Designing a minibinder against a VapC family toxin

The surface covered by the binder is mostly helical, with a few loop residues alongside. It carries several acidic side chains, together with polar groups, arginines and some exposed hydrophobic surface. It belongs to a VapC family toxin of a type II toxin-antitoxin system from Halobacteriales, and the sequence used may be just one domain.

Target: MATYMVDAVALLRYLVDELPDAADEVFSRAEQGIDVLQAPDVQVAEALYQVDNGGVVAGIKLQGDPRETLRRLVTNGPVKVTSIGEHELAVFASEIDLYTMHDGLLASAHRVQNTKAIVTNDEAFSGEETVWN

Starting binder, 89 residues: SAIEAAKRALLTIFFALRKSPEGRERLRRIFDRAAEADLTFIQKRQIRHLHRQIVSGKGSEEEFLQFLQSPNGEAVFEALRRARRENLA

Here is the predicted structure of the unmutated complex.
């Protein structure tokens, strides 16, 4: 059993079934209950916002109901939501110079939850253990 | 059990099919047909994932069997079993 943290881009790629092979494996193992996949509340919220606003991911225009999207990702899906709380903010404050605010909160969740890697394609995380391709 | 034996037999057939270009094309047709069944979003994703694992040589027979014995895997197994029978006709 391994535990992973995931960003909003990966969540959106999952919804349109356009994940690269390594990221797809993490989501598939989470669907099977073998591994644990976590997303910070703010990353889930961003994904829901993009679905509502008709954003484009992997060349596909997003269309959908945010409530159904939350059910597909979390309630009936493979993702567990983690809250950004005081522990995450303490880590964020100690590392404030490493990332932008949004990326720094993701990295902080990664550290507090002690996840094996972050599922992301963002080059800002090149200094972290990541999964994508 | 008879169901476990049927799952192993199906996997053995798939492992044989992946060995040639003609067999891999037949395998693709079976998996595409199975994905057309009345299945959930996750179950359809698991069919595509299993197909990729088999053709790439990743994973083990025991891992695949363990999946096919899960609740989602039982539905996938029945879809694949039906699709394979249709492919024989």
């Amino acid at each position: 059993m391994a535990t992973y943290m995931v960003d909003a881009v990966a969540l959106l790629r999952y919804l349109v079934d356009e994940l690269p092979d390594a990221a797809d494996e993490v989501f598939s193992r989470a669907e099977q209950g073998i591994d644990v996949l976590q997303a910070p509340d703010v990353q889930v919220a961003e994904a829901l916002y993009q679905v509502d606003n008709g954003g484009v991911v992997a060349g596909i225009k997003l269309q959908g109901d945010p409530r159904e999207t939350l059910r597909r990702l979390v309630t009936n899906g493979p993702v567990k939501v983690t809250s950004i709380g005081e522990h995450e903010l303490a880590v964020f404050a100690s590392e404030i110079d490493l990332y932008t605010m949004h990326d720094g909160l993701l990295a902080s969740a990664h550290r507090v939850q002690n996840t094996k890697a972050i599922v992301t394609n963002d080059e800002a995380f090149s200094g972290e253990e990541t999964v994508w391709n | 059990s008879a169901i476990e034996a049927a799952k192993r037999a199906l996997l053995t057939i798939f492992f044989a099919l992946r060995k040639s270009p003609e067999g891999r094309e037949r395998l693709r047709r079976i998996f595409d047909r199975a994905a057309e069944a009345d299945l959930t979003f996750i179950q359809k994703r698991q069919i595509r994932h299993l197909h990729r694992q088999i053709v790439s040589g990743k994973g083990s027979e025991e891992e695949f069997l363990q999946f096919l014995q899960s609740p989602n895997g039982e539905a996938v197994f029945e879809a694949l079993r039906r699709a394979r029978r249709e492919n024989l006709a």

All structures and binding outcomes here are computed predictions, with none measured experimentally.

At the start, the binder engages the target mainly through helix 3, from F41 to R52, with F67 reaching in from helix 4. Each round mutates the best design so far and is judged against it.

Round 1. F67M is predicted to outperform the starting design. Both side chains pack against target Q32, but flexible methionine may settle there more easily than a rigid ring. Binder H49 gains a hydrogen bond to target D24 and binder R52 a salt bridge to target D17, while binder R45 and Q46 give up hydrogen bonds. The mutation is kept.

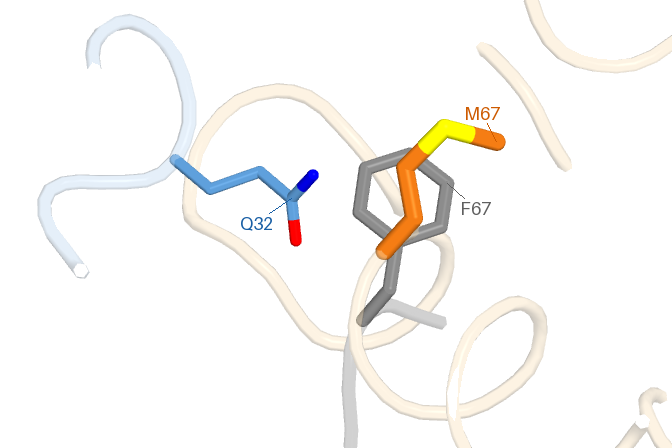
F67M beside target Q32, with the old side chain in gray, the new one in orange and target residues in blue. In every panel, a dashed line is a polar contact in that particular model; a bond that most other predictions lack is treated as absent in the text.

Round 2. There is reason to expect that R45P makes binding far weaker. The arginine packs on target Y14 and E31 and forms salt bridges with D17, D24 and E31. Proline offers no charge and tends to disrupt a helix, and the variant cannot be placed on the target with confidence. R45 stays.

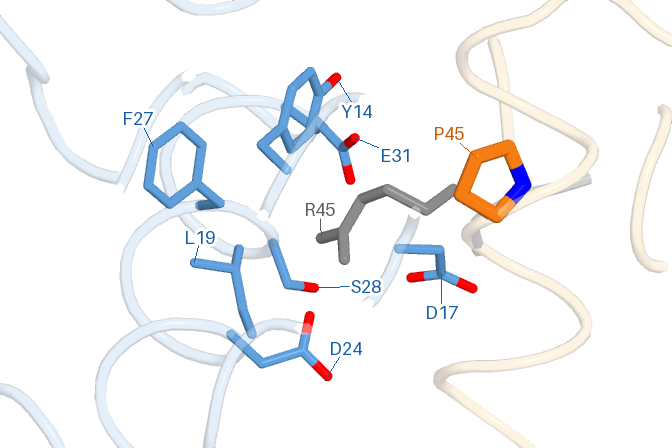
R45P laid onto the earlier pose, near target Y14, D17, D24 and E31.

Round 3. With R52Q, the modelled interface is likely worse than that of the best design so far. Arginine pairs with target D17 and D24, whereas the shorter, neutral glutamine only grazes D24. Binder R48 picks up a salt bridge to D24, apparently too little to compensate, and R52 is retained.

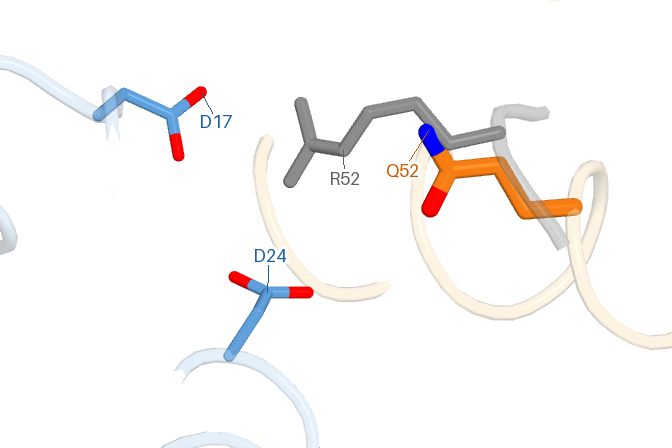
R52Q with target D17 and D24.

Round 4. I47V, Q53R and E78Q together are predicted to leave complex formation about unchanged. Binder positions 47 and 78 make no lasting target contact before or after. At 53, a faint touch on target E25 becomes a salt bridge, while binder H49 stops packing on E25. The extra charge pair brings the set no net gain, and none of the three is kept.

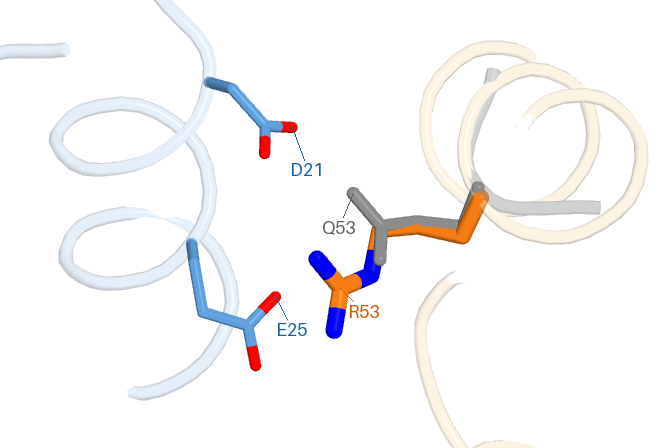
Q53R with target D21 and E25.

Round 5. R48A renders the binder about as sticky toward the target as before, according to the prediction. Alanine gives up a salt bridge with target D17 and hardly reaches it. Binder R45 and R52 also pair with D17, which may make another partner redundant. With nothing gained, R48 remains.

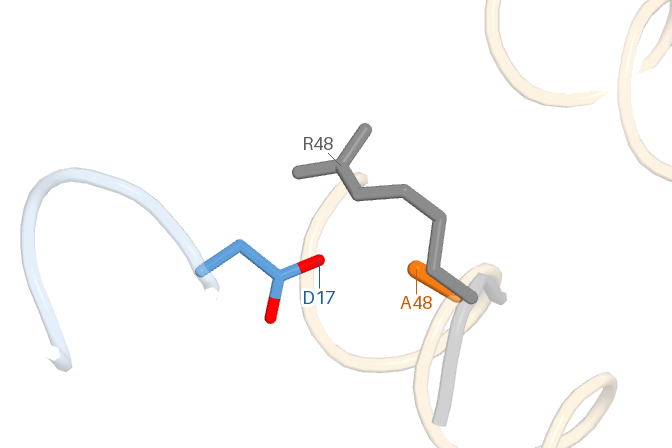
R48A beside target D17.

Round 6. H49Y is predicted to outperform the best design so far. Histidine packs on and hydrogen bonds to target D24, E25 and S28. Tyrosine lies across E25, S28, R29 and Q32 and hydrogen bonds to R29. Its larger ring plausibly covers this helical face better, even though binder R52 and K58 each lose a salt bridge. Y49 is carried forward.

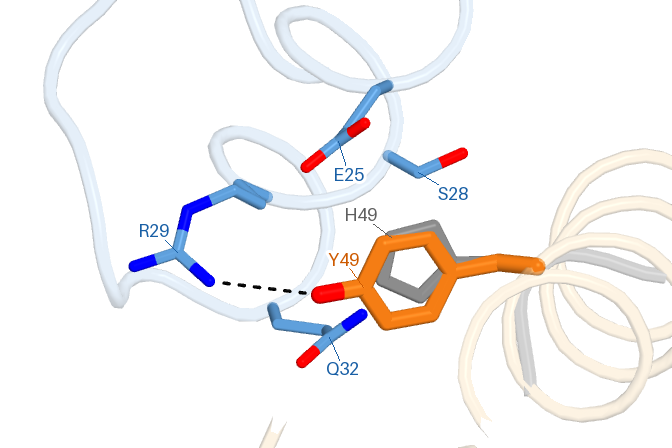
H49Y, with the old binder laid onto the new pose, near target E25, S28, R29 and Q32.

Round 7. R45D is expected to make binding much weaker. It puts a negative charge where arginine pairs with target D17, D24 and E31. The binder takes up a different pose, in which the aspartate packs on target V9 and hydrogen bonds to N121. Repulsion from the acidic cluster is a reasonable explanation, and the mutation is discarded.

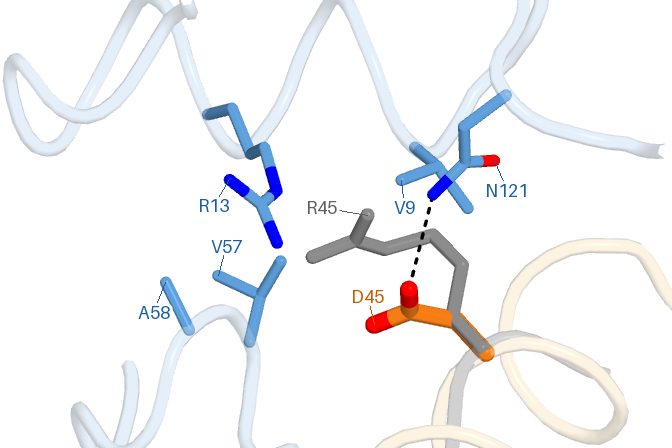
R45D, with the old binder laid onto the new pose, near target V9, R13 and N121.

Round 8. With A35L, Q53R and M67L, the predicted interface is far better than that of the best design so far. Binder position 35, in helix 2, stays clear of the target, position 53 only brushes target E25, and leucine at 67 packs on target Q32 as methionine does. Elsewhere, binder F41 regains target L15, Y49 packs on target D24, and R52 recovers its salt bridge to target D17, while R45 loses hydrogen bonds. The binder may be seated better, but no single mutation can take the credit. All three are kept.

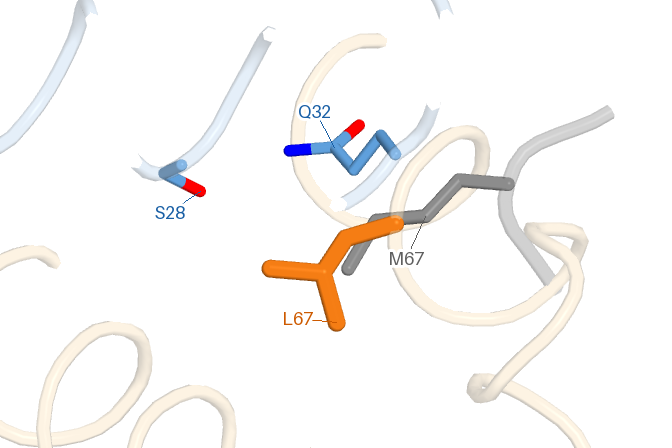
M67L with target S28 and Q32.

Round 9. R45M, Q46H and Y49M together are predicted to strongly disfavor complex formation, and no reliable pose emerges. The set removes the salt bridges of binder R45, replaces the ring lying on target D24, E25 and S28, and alters a light contact with target E31 and Q32. Earlier rounds make the lost arginine a suspect, though the effects cannot be separated. The set is dropped.

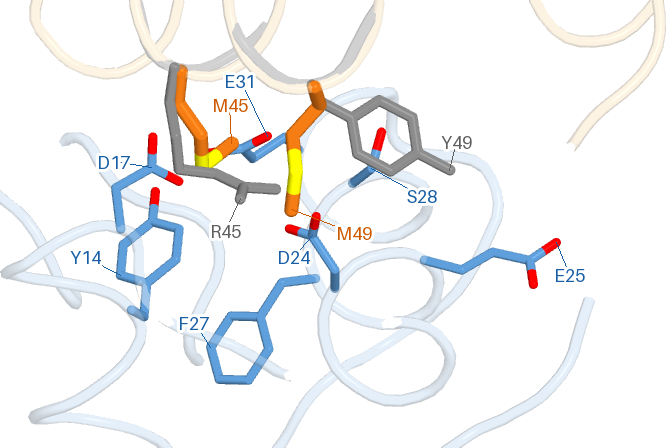
R45M and Y49M laid onto the earlier pose, near target Y14, D17, D24, E25, S28 and E31.

Round 10. F41N renders the binder less sticky in the prediction. Phenylalanine packs on target Y14, L15 and R72, while small, polar asparagine scarcely reaches R72. This probably leaves a hydrophobic patch uncovered, and F41 stays.

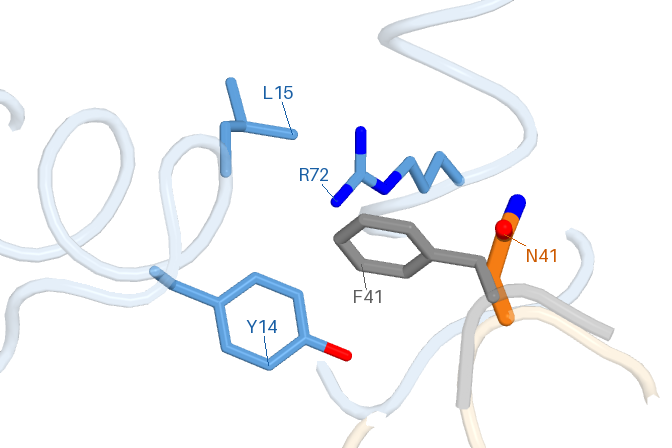
F41N with target Y14, L15 and R72.

Round 11. I13E, R18G and F64H together are predicted to outperform the best design so far. The first two lie in binder helix 1 and the third in helix 4. None holds a steady target contact before or after, so the contacts do not explain the gain. All three are carried forward.

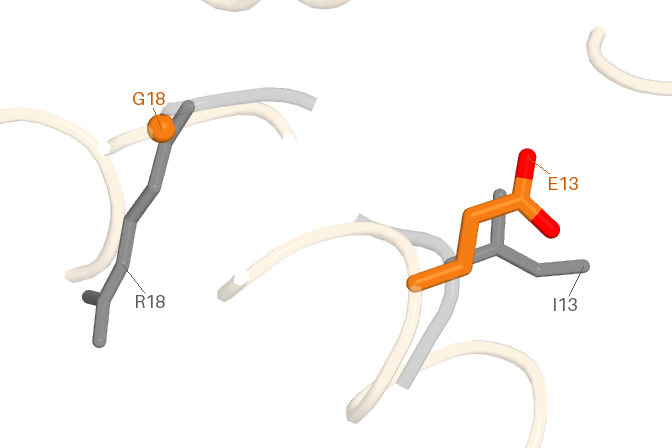
I13E and R18G, with no target residue close enough to be drawn.

Round 12. There is reason to expect that Y49Q weakens binding. Tyrosine packs across target D24, E25 and S28. Glutamine hydrogen bonds to D24 and S28 but packs only on D24. As with histidine, hydrogen bonds seem a poor substitute for broad ring contact, and Y49 is retained.

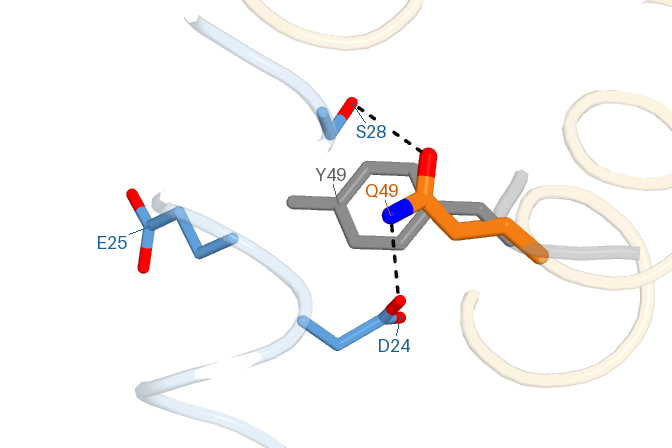
Y49Q with target D24, E25 and S28.

Round 13. With K58H, the computed interface is likely worse than that of the best design so far. From a binder loop, lysine packs on target D21 and forms a salt bridge with it. Histidine, shorter and mostly uncharged, keeps no regular contact. Reach and charge both plausibly matter, so K58 stays.

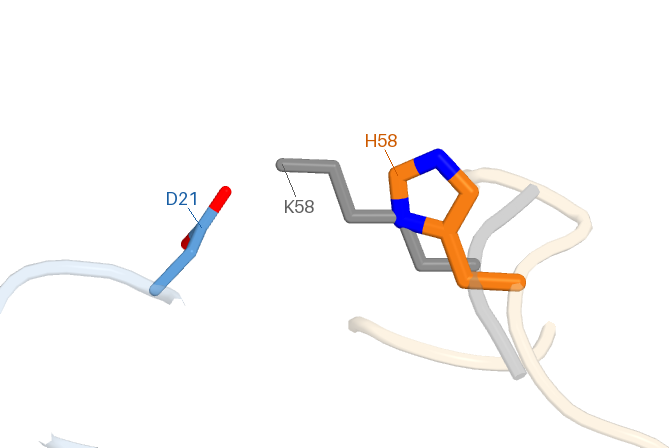
K58H beside target D21.

Round 14. Q46I is predicted to disfavor complex formation. Glutamine lightly touches target E31 and Q32, and isoleucine only E31. So small a contact change explains little, although a branched hydrophobic group may suit these polar neighbors and the helix less well. The mutation is dropped.

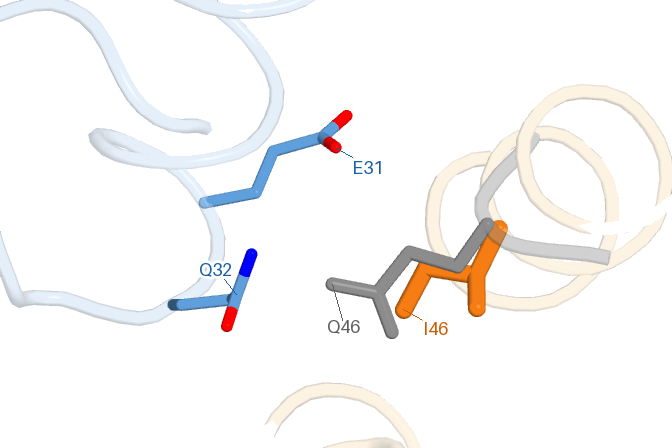
Q46I with target E31 and Q32.

Round 15. In the model, R52F renders the binder far less sticky. The salt bridges to target D17 and D24 give way to packing on D21, and binder Y49 loses its contact with D24. Together with R52Q, this suggests that the site needs positive charge, which bulk cannot replace. R52 remains.

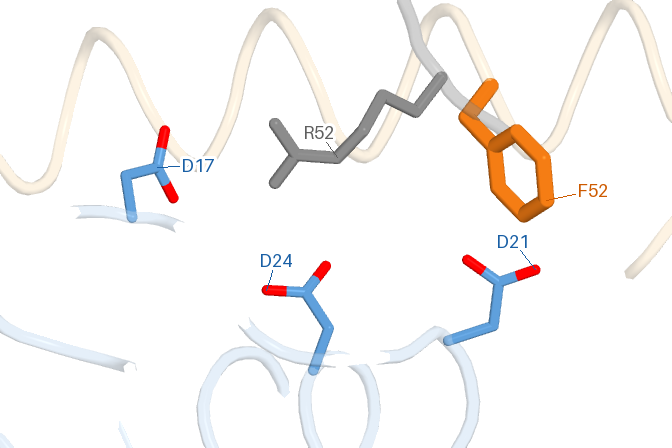
R52F with target D17, D21 and D24.

Round 16. L67A is predicted to underperform the best design so far by a wide margin. Alanine still contacts target Q32, but binder Y49 loses target D24, and binder R52 and K58 lose salt bridges to target D17 and D21. New hydrogen bonds to target S28 do not make up for this. A medium-sized side chain at 67 may help seat the neighboring helix 3, and L67 stays.

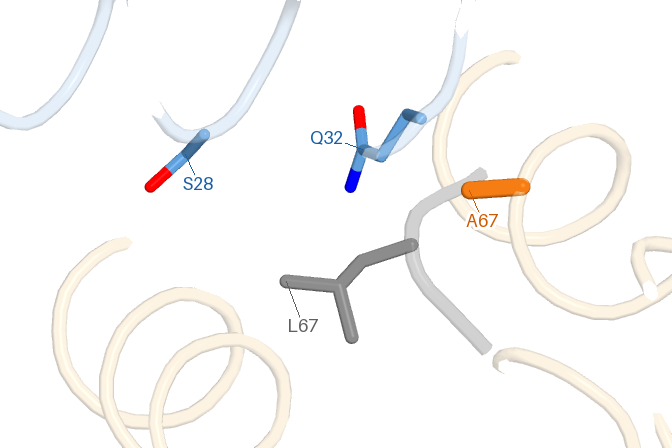
L67A with target S28 and Q32.

Round 17. F41W is expected to make binding neither stronger nor weaker. Tryptophan packs on the same target residues, Y14, L15 and R72. The patch appears to accept a larger aromatic without rewarding it, so F41 is retained.

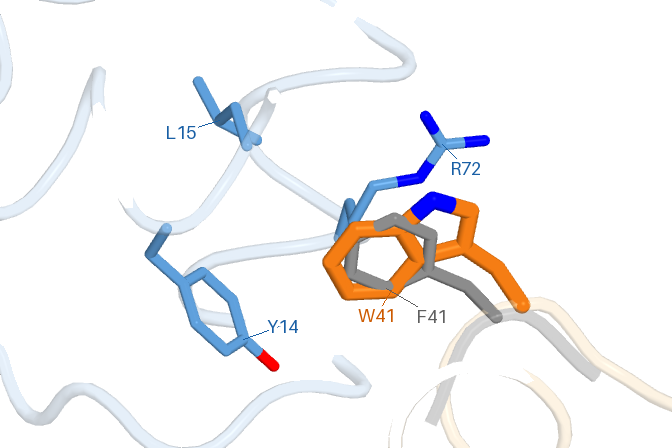
F41W with target Y14, L15 and R72.

Round 18. With F41D, the predicted interface is likely worse than that of the best design so far. Aspartate forms a salt bridge with target R72, but loses the packing on Y14 and L15 and sits near the like charge of E68. As with asparagine, losing aromatic cover is the probable cost, and the mutation is discarded.

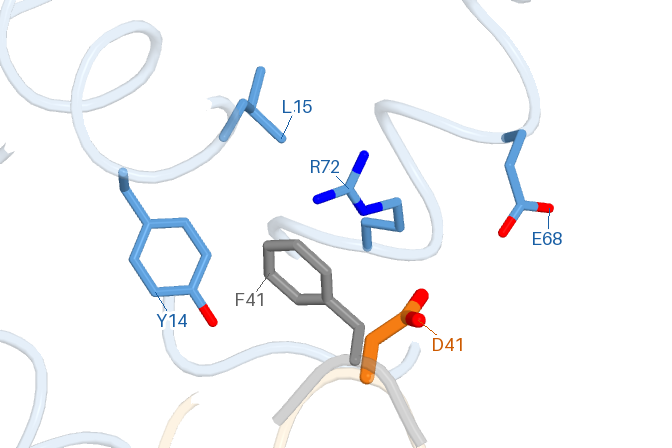
F41D with target Y14, L15, E68 and R72.

The best design overall comes from round 11 and is predicted to bind far better than the start, with a confidently modelled interface. It carries I13E, R18G, A35L, H49Y, Q53R, F64H and F67L.

Final binder: SAIEAAKRALLTEFFALGKSPEGRERLRRIFDRALEADLTFIQKRQIRYLHRRIVSGKGSEEEHLQLLQSPNGEAVFEALRRARRENLA

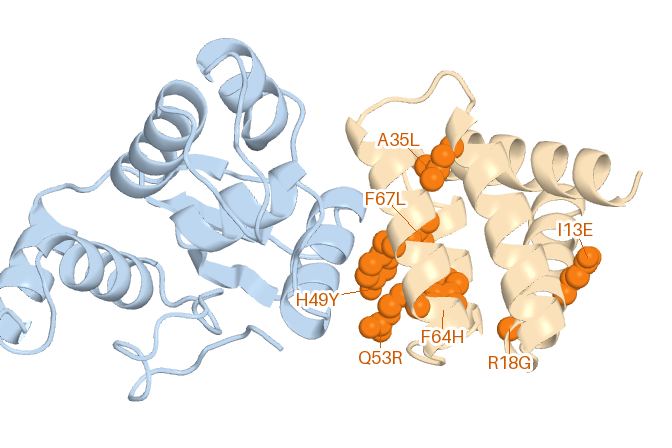
The final complex, with the target in pale blue, the binder in pale orange and side chains that differ from the start as orange spheres.

For this target, the predictions favor long, positive side chains facing the acidic residues: binder R45 against target D17, D24 and E31, binder R52 against target D17 and D24, and binder K58 against target D21. Binder R48 appears dispensable, and the separate value of R53, which pairs with target E25 in the final model, is unproven.

Around these charges, the predictions favor packing: phenylalanine or tryptophan at binder 41 over target Y14, L15 and R72, tyrosine at binder 49 along target D24, E25 and S28, and leucine or methionine at binder 67 against target Q32. They argue against proline or an acid at 45, neutral replacements at 52 or 58, small polar residues at 41, isoleucine at 46, glutamine at 49 and alanine at 67.